Researcher: The site on this Acinetobacter pilin, the major type 1 fimbrial subunit, mixes exposed prolines and leucines with acidic, basic and aromatic side chains. How does a small helical binder cover the greasy parts while satisfying the polar ones?

Target: MKKIALIASLAVAGIANVYASDGKITINGEITDQTCTLIGPGGKDFTVTLPTVGRGALATAGSTTGLTPFTLTASNCPATKISTYFEPHPLTVNLATGRLKNSTAAGSATLVEVELLGDNGLPIALKGVDSTGAQTNSQIVTMAAGESKDLQYAAQYYATGAATAGLVNTSIEYTVIYP

Starting binder: DDSDEEASLEKLFNAFSLEEARKEAKKMSTEELFAYFEELRAQLKQIPATIANSEQRKLLRLFMQVILNILKERAQ

Structure prediction before any mutation:
Amino acid sequence: MKKIALIASLAVAGIANVYASDGKITINGEITDQTCTLIGPGGKDFTVTLPTVGRGALATAGSTTGLTPFTLTASNCPATKISTYFEPHPLTVNLATGRLKNSTAAGSATLVEVELLGDNGLPIALKGVDSTGAQTNSQIVTMAAGESKDLQYAAQYYATGAATAGLVNTSIEYTVIYP
Amino acid sequence: DDSDEEASLEKLFNAFSLEEARKEAKKMSTEELFAYFEELRAQLKQIPATIANSEQRKLLRLFMQVILNILKERAQ
């Protein structure tokens, strides 16, 4: 039996001389799930808009441009370590490079991918995790109970060849992890 | 320390599970791997991202990573 039965024994003295209490103890608490909220600007679903760039900035494989920061805000955490896990999908991630594929719809640019970067400015390769289950260069952050922190990331264009003019559209899901 | 030994044994058990998962996943066709990945992804999406669920969700992500690694190898 694993109940702690709080037997509130009211000791009733059967005869006069009941003592009044000296004071009141107020006990407050809350029971909740231990989780963090991790969401972007304006909500859990948000858009990062890369700048319009000239094709000449992406004329050579390995060229990058259009660095665009974005923020995920962690809040309402217990004391814990967290990281952002950007969920790879084989249809949206180039598994050889770990970058996001562009749409192949009519009017799409070719020979260009989207690269995610950590707060250290280094690529978050969307094809692997370290031994803690976190993605390399996706920051691991220590949260104090009740703390709110902004986690900084960036996205940019990455040329895989001489990129052609056109639209760049991609997406990725994300979640909080506790490494 | 008993707590350190228990955590070490749990890590070893998980390593065996991933090694067996990779061995079995290598037998699957590429089409089957895509289907299995989507099944794992669906399971992950139904599990709330709480601390209590973190080890279960980590295991699912690691199995999904095994599939991604095999798909990468086949694309080379």

Modeller: Each design makes substitutions in the template, the best binder so far, and is compared with it. All structures and binding effects here are computed from modelled interfaces, not measured.

Researcher: Would the E38->Y, R57->W design bind more weakly or more strongly?

Modeller: Much more weakly, most likely, with no reliable pose. In the template, E38 hydrogen-bonds to target H89 and R57 to target T175. Bulky rings may suit these polar spots poorly, though either could be responsible.

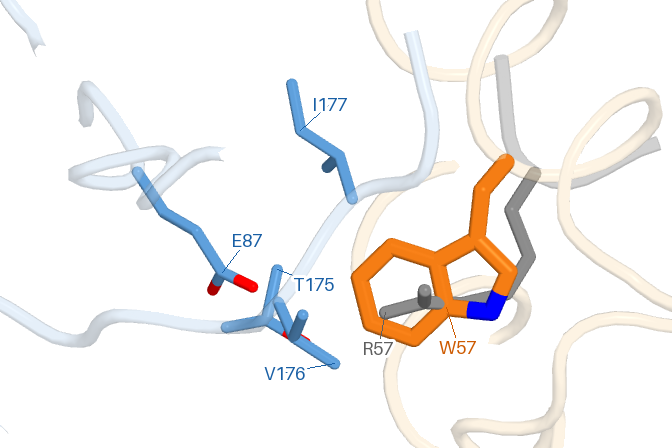
R57->W, overlaid on the earlier pose near target T175 and V176, with the old side chain gray, the new orange and the target blue. Only one of the repeated predictions is pictured each time, with dashes for its possible hydrogen bonds; the text goes by what most predictions agree on, which may be fewer bonds.

Researcher: Gain, loss or no change from E38->R with L68->Y?

Modeller: A large predicted loss, and the docking becomes uncertain. The binder's partner for target H89 reverses charge, while tyrosine may crowd the place where L68 rests against target P88, P90 and L95.

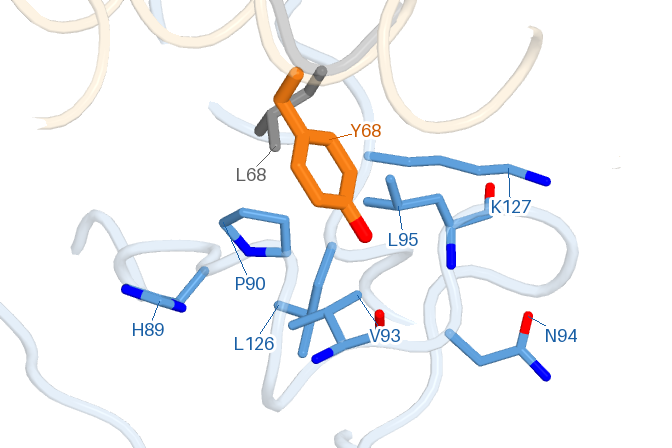
L68->Y, overlaid on the earlier pose near target P90 and L95.

Researcher: Do T50->N and K72->W cost us anything?

Modeller: Yes, predicted binding falls. N50 keeps the contact with target T35. W72 still touches target L95 and A96, adds a hydrogen bond to the L95 backbone and removes a positive charge near target K127. These contacts don't explain the loss.

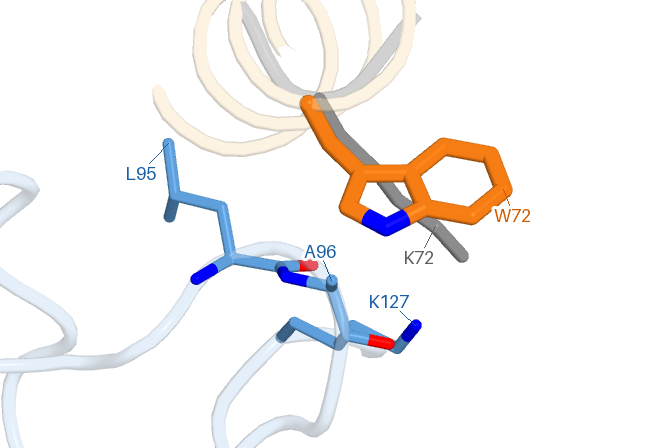
K72->W beside target L95, A96 and K127.

Researcher: Does the binder do better with D1->S and F37->Y?

Modeller: Yes, it is predicted to bind better, and this becomes the template. Binder position 1, in a loop, makes no lasting contact either way. Y37, on helix 2, keeps the ring against target H89 and P90, and its hydroxyl hydrogen-bonds to target E87. Binder R41 also gains a salt bridge to E87. That network is the likely cause, though the substitutions come together.

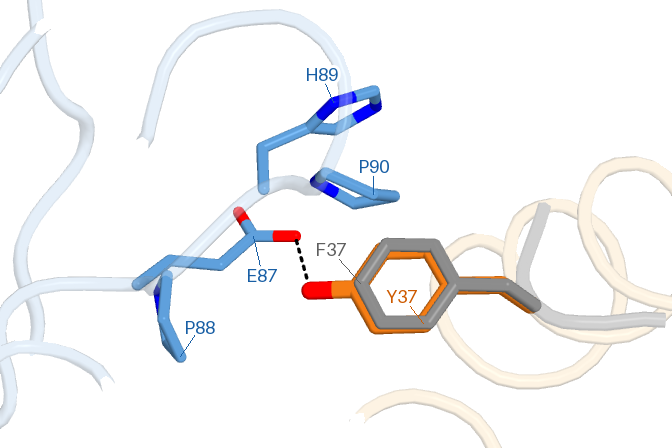
F37->Y beside target E87, H89 and P90.

Researcher: Say whether A49->L with R61->F hurts or helps.

Modeller: It hurts badly in the prediction, leaving no trustworthy pose. Binder A49, in a loop, bonds to target T35 and Y178 through its backbone, which leucine could also do. R61, on helix 3, lies against target Y85 and I177, where a rigid ring may fit less well.

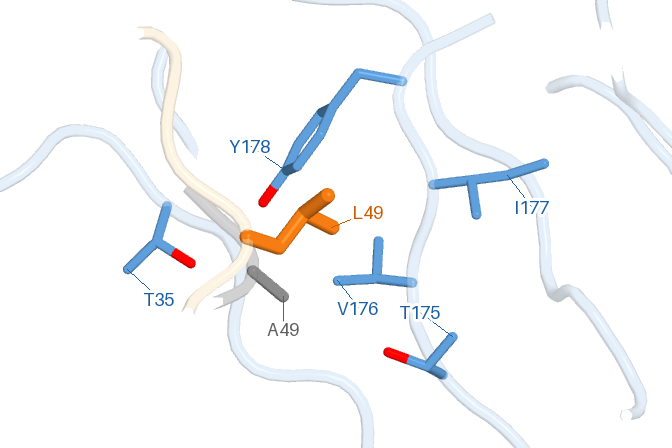
A49->L, overlaid on the earlier pose near target T35 and Y178.

Researcher: Would L68->N with K72->Y bind more weakly or more strongly?

Modeller: More strongly, most likely, so both enter the template. N68 still touches target P90 and L95, and its amide now hydrogen-bonds to the backbone of target P88. Y72 covers target L95 and A96 without lysine's repulsion from target K127. Either may contribute, but the design with W72 also shed that charge and fared worse.

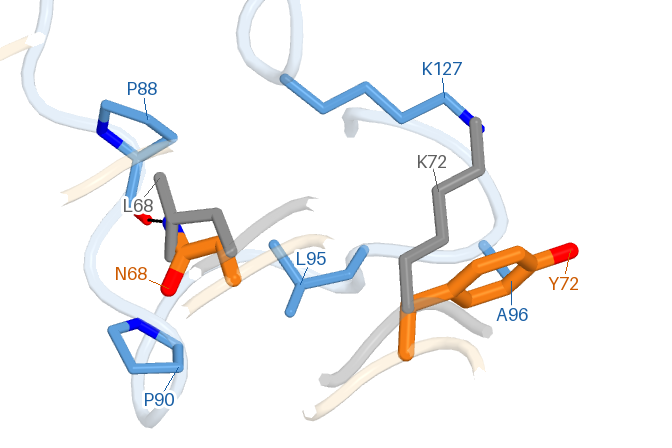
L68->N and K72->Y beside target P88, P90, L95 and A96.

Researcher: Gain, loss or no change from T50->V with R61->K?

Modeller: A large computed loss, with no settled placement. Valine removes a hydroxyl from the binder loop beside target T35. Lysine keeps the charge but lacks arginine's flat guanidinium group, which may matter against target Y85 and I177.

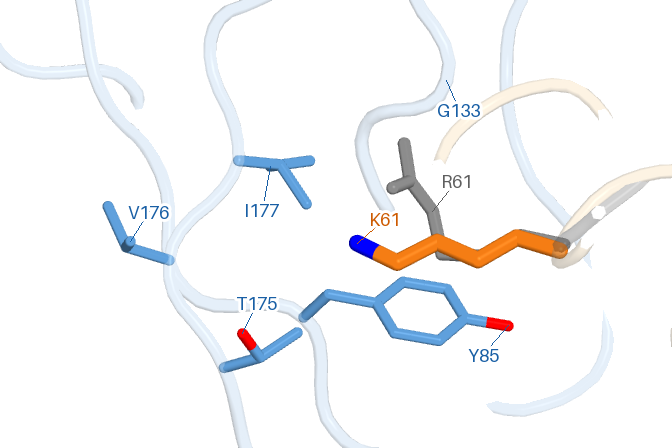
R61->K, overlaid on the earlier pose near target Y85 and I177.

Researcher: Do R57->K and R61->K cost us anything?

Modeller: Yes, a great deal of predicted binding, and the pose is unresolved. Binder R57 now hydrogen-bonds to both target T175 and the target V176 backbone, a span lysine may not manage. Positive charge alone seems insufficient for this pair.

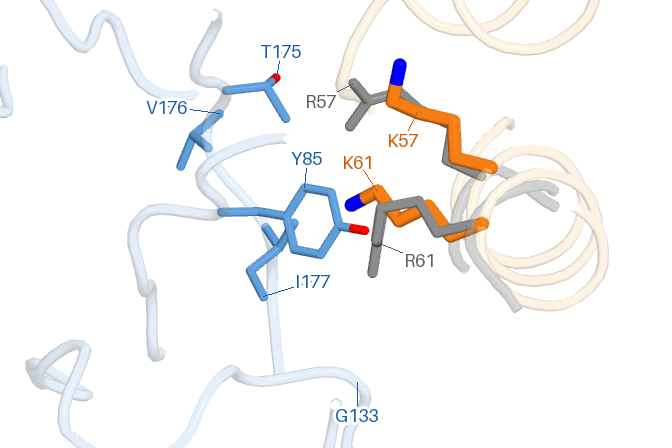
R57->K and R61->K, overlaid on the earlier pose near target Y85, T175 and I177.

Researcher: Is binding better with E38->L, R41->K and R57->L?

Modeller: No, it is predicted to be far worse, without a dependable pose. Leucine side chains cannot make the hydrogen bonds to target H89 and T175. Lysine also replaces the arginine bridging target E87 and E173, so the blame can't be divided.

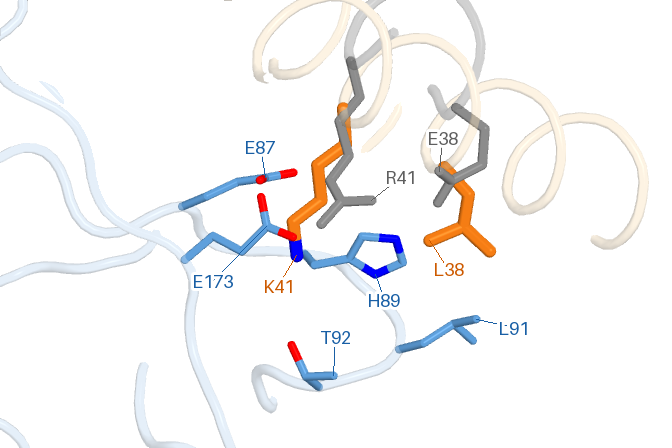
R41->K and E38->L, overlaid on the earlier pose near target E87, H89 and E173.

Researcher: Say whether Y37->M, R41->N and A49->Q hurt or help.

Modeller: They hurt heavily in the model, and no clear docking emerges. Methionine lacks the hydroxyl for target E87, and asparagine cannot form R41's salt bridges, which probably dismantles that network. The effect of Q49 in the binder loop is unknown.

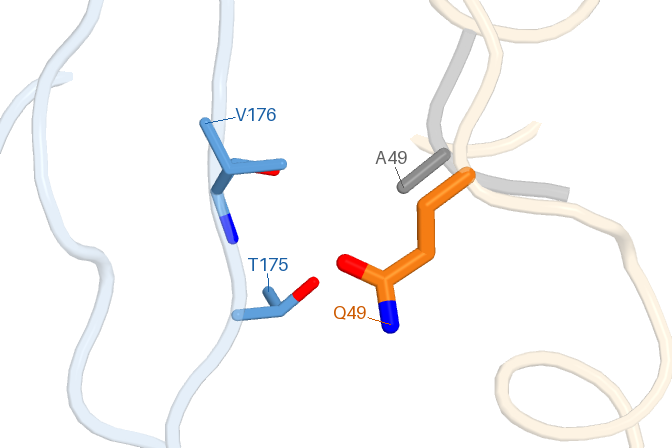
A49->Q, overlaid on the earlier pose near target T175 and V176.

Researcher: Would Y37->T with N68->D bind more weakly or more strongly?

Modeller: Much more weakly, most likely. T37 has no lasting hold on the target. D68 keeps only target L95, lacking the amide that donated to the P88 backbone. Binder F34 leaves target P90 and L91, and binder E38 loses its bond to target H89. New contacts, binder K58 with target G133 and binder R61 with target E87, apparently don't compensate.

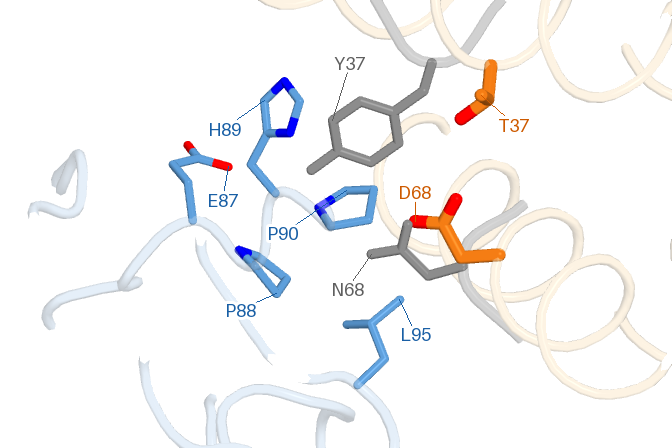
N68->D and Y37->T beside target E87, P88, P90 and L95.

Researcher: Gain, loss or no change from Y37->L, K58->E and L71->M?

Modeller: A large predicted loss, with the pose in doubt. L37 cannot hydrogen-bond to target E87, and glutamate cannot donate to the target S131 backbone as K58 does. M71 alters a contact with target P90. Any of them could matter.

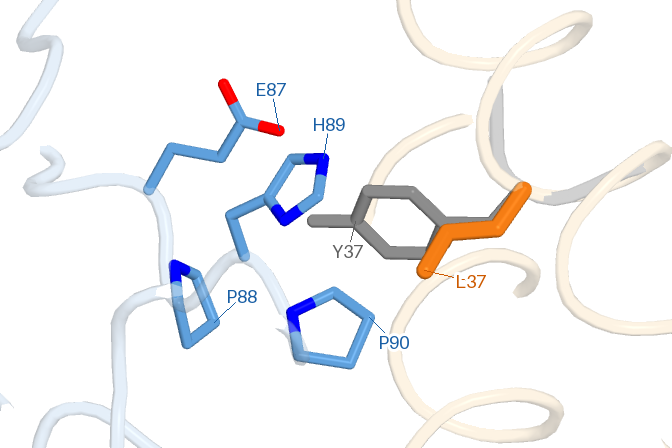
Y37->L, overlaid on the earlier pose near target E87, H89 and P90.

Researcher: Do A49->L, I51->M and L62->M cost us anything?

Modeller: Yes, predicted binding drops. L49 keeps its backbone bonds. M51 keeps the backbone bond to target Q34 and the packing against target P78, T80 and Y178, and now leans on Q34 too. M62 gives up a faint contact with target V129. Binder R57 loses its bond to target T175, perhaps reflecting a small shift.

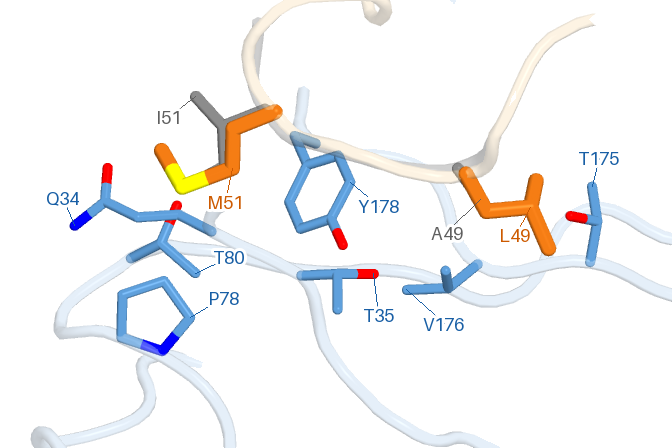
I51->M and A49->L beside target Q34, T35, P78 and Y178.

Researcher: Is binding better with A49->I, I51->H and R61->F?

Modeller: No, far worse in the prediction, with no credible pose. Branched isoleucine may strain the binder loop, and histidine brings polarity against target P78 and Y178. Every design replacing R61 has lost its pose, though always alongside other substitutions.

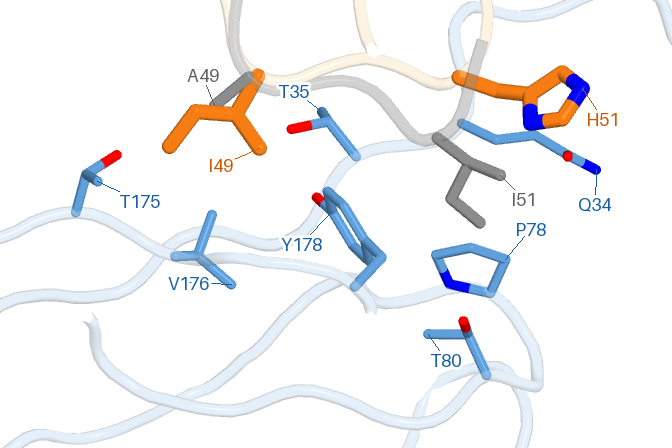
I51->H and A49->I, overlaid on the earlier pose near target T35, P78 and Y178.

Researcher: Say whether R41->K with A49->S hurts or helps.

Modeller: It is predicted to hurt greatly. K41 keeps the salt bridges to target E87 and E173 but no longer lies against target H89. S49 keeps its backbone bonds, and binder Q65 gains contact with target G128. The missing H89 contact may matter, but hardly explains so large a drop.

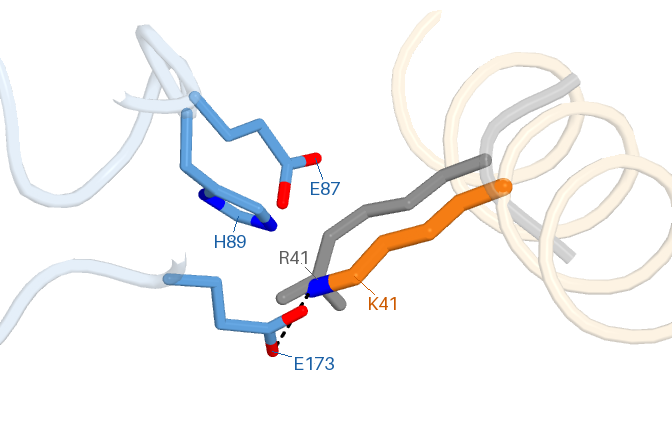
R41->K beside target E87, H89 and E173.

Researcher: Would S29->T, N69->D and Y72->L bind more weakly or more strongly?

Modeller: More strongly, most likely, and all are kept. Binder loop position 29 stays off the target. N69 had no steady partner, whereas D69 forms a salt bridge with target K127. L72 retains target L95 and A96 and also meets K127. The helix 3 pair plausibly complements that lysine's charge and greasy stem, though neither is isolated.

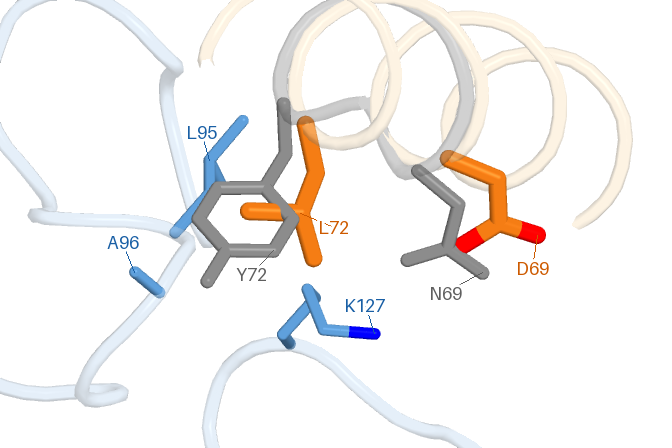
Y72->L and N69->D beside target L95, A96 and K127, with the old binder overlaid on the new pose.

Researcher: Which design is best overall?

Modeller: That one, predicted to bind far better than the start, with a confidently modelled interface. It carries D1->S, S29->T, F37->Y, L68->N, N69->D and K72->L.

Final binder: SDSDEEASLEKLFNAFSLEEARKEAKKMTTEELFAYYEELRAQLKQIPATIANSEQRKLLRLFMQVINDILLERAQ

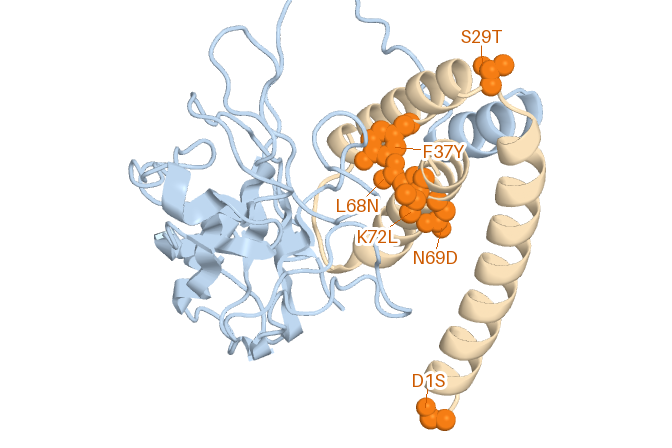
The final complex, target pale blue and binder pale orange, with side chains that differ from the start as orange spheres.

Researcher: What does this target want from a binder?

Modeller: The predictions favor nonpolar cover edged with well-placed polar groups. On binder helix 2, F34 and Y37 cover target P90, and E38 bonds to target H89. Y37's hydroxyl and R41 engage target E87, while R41 and K45 pair with target E173. Binder A49 offers its backbone, and I51 packs against target P78 and Y178.

On helix 3, they favor arginines at 57 and 61 along the target strands, an amide at 68 for the target P88 backbone, an acid at 69 for target K127, and leucines at 71 and 72. They disfavor replacing Y37, E38 or the interface arginines, even arginine with lysine, and enlarging A49. Since substitutions always come in groups, each single preference remains an inference.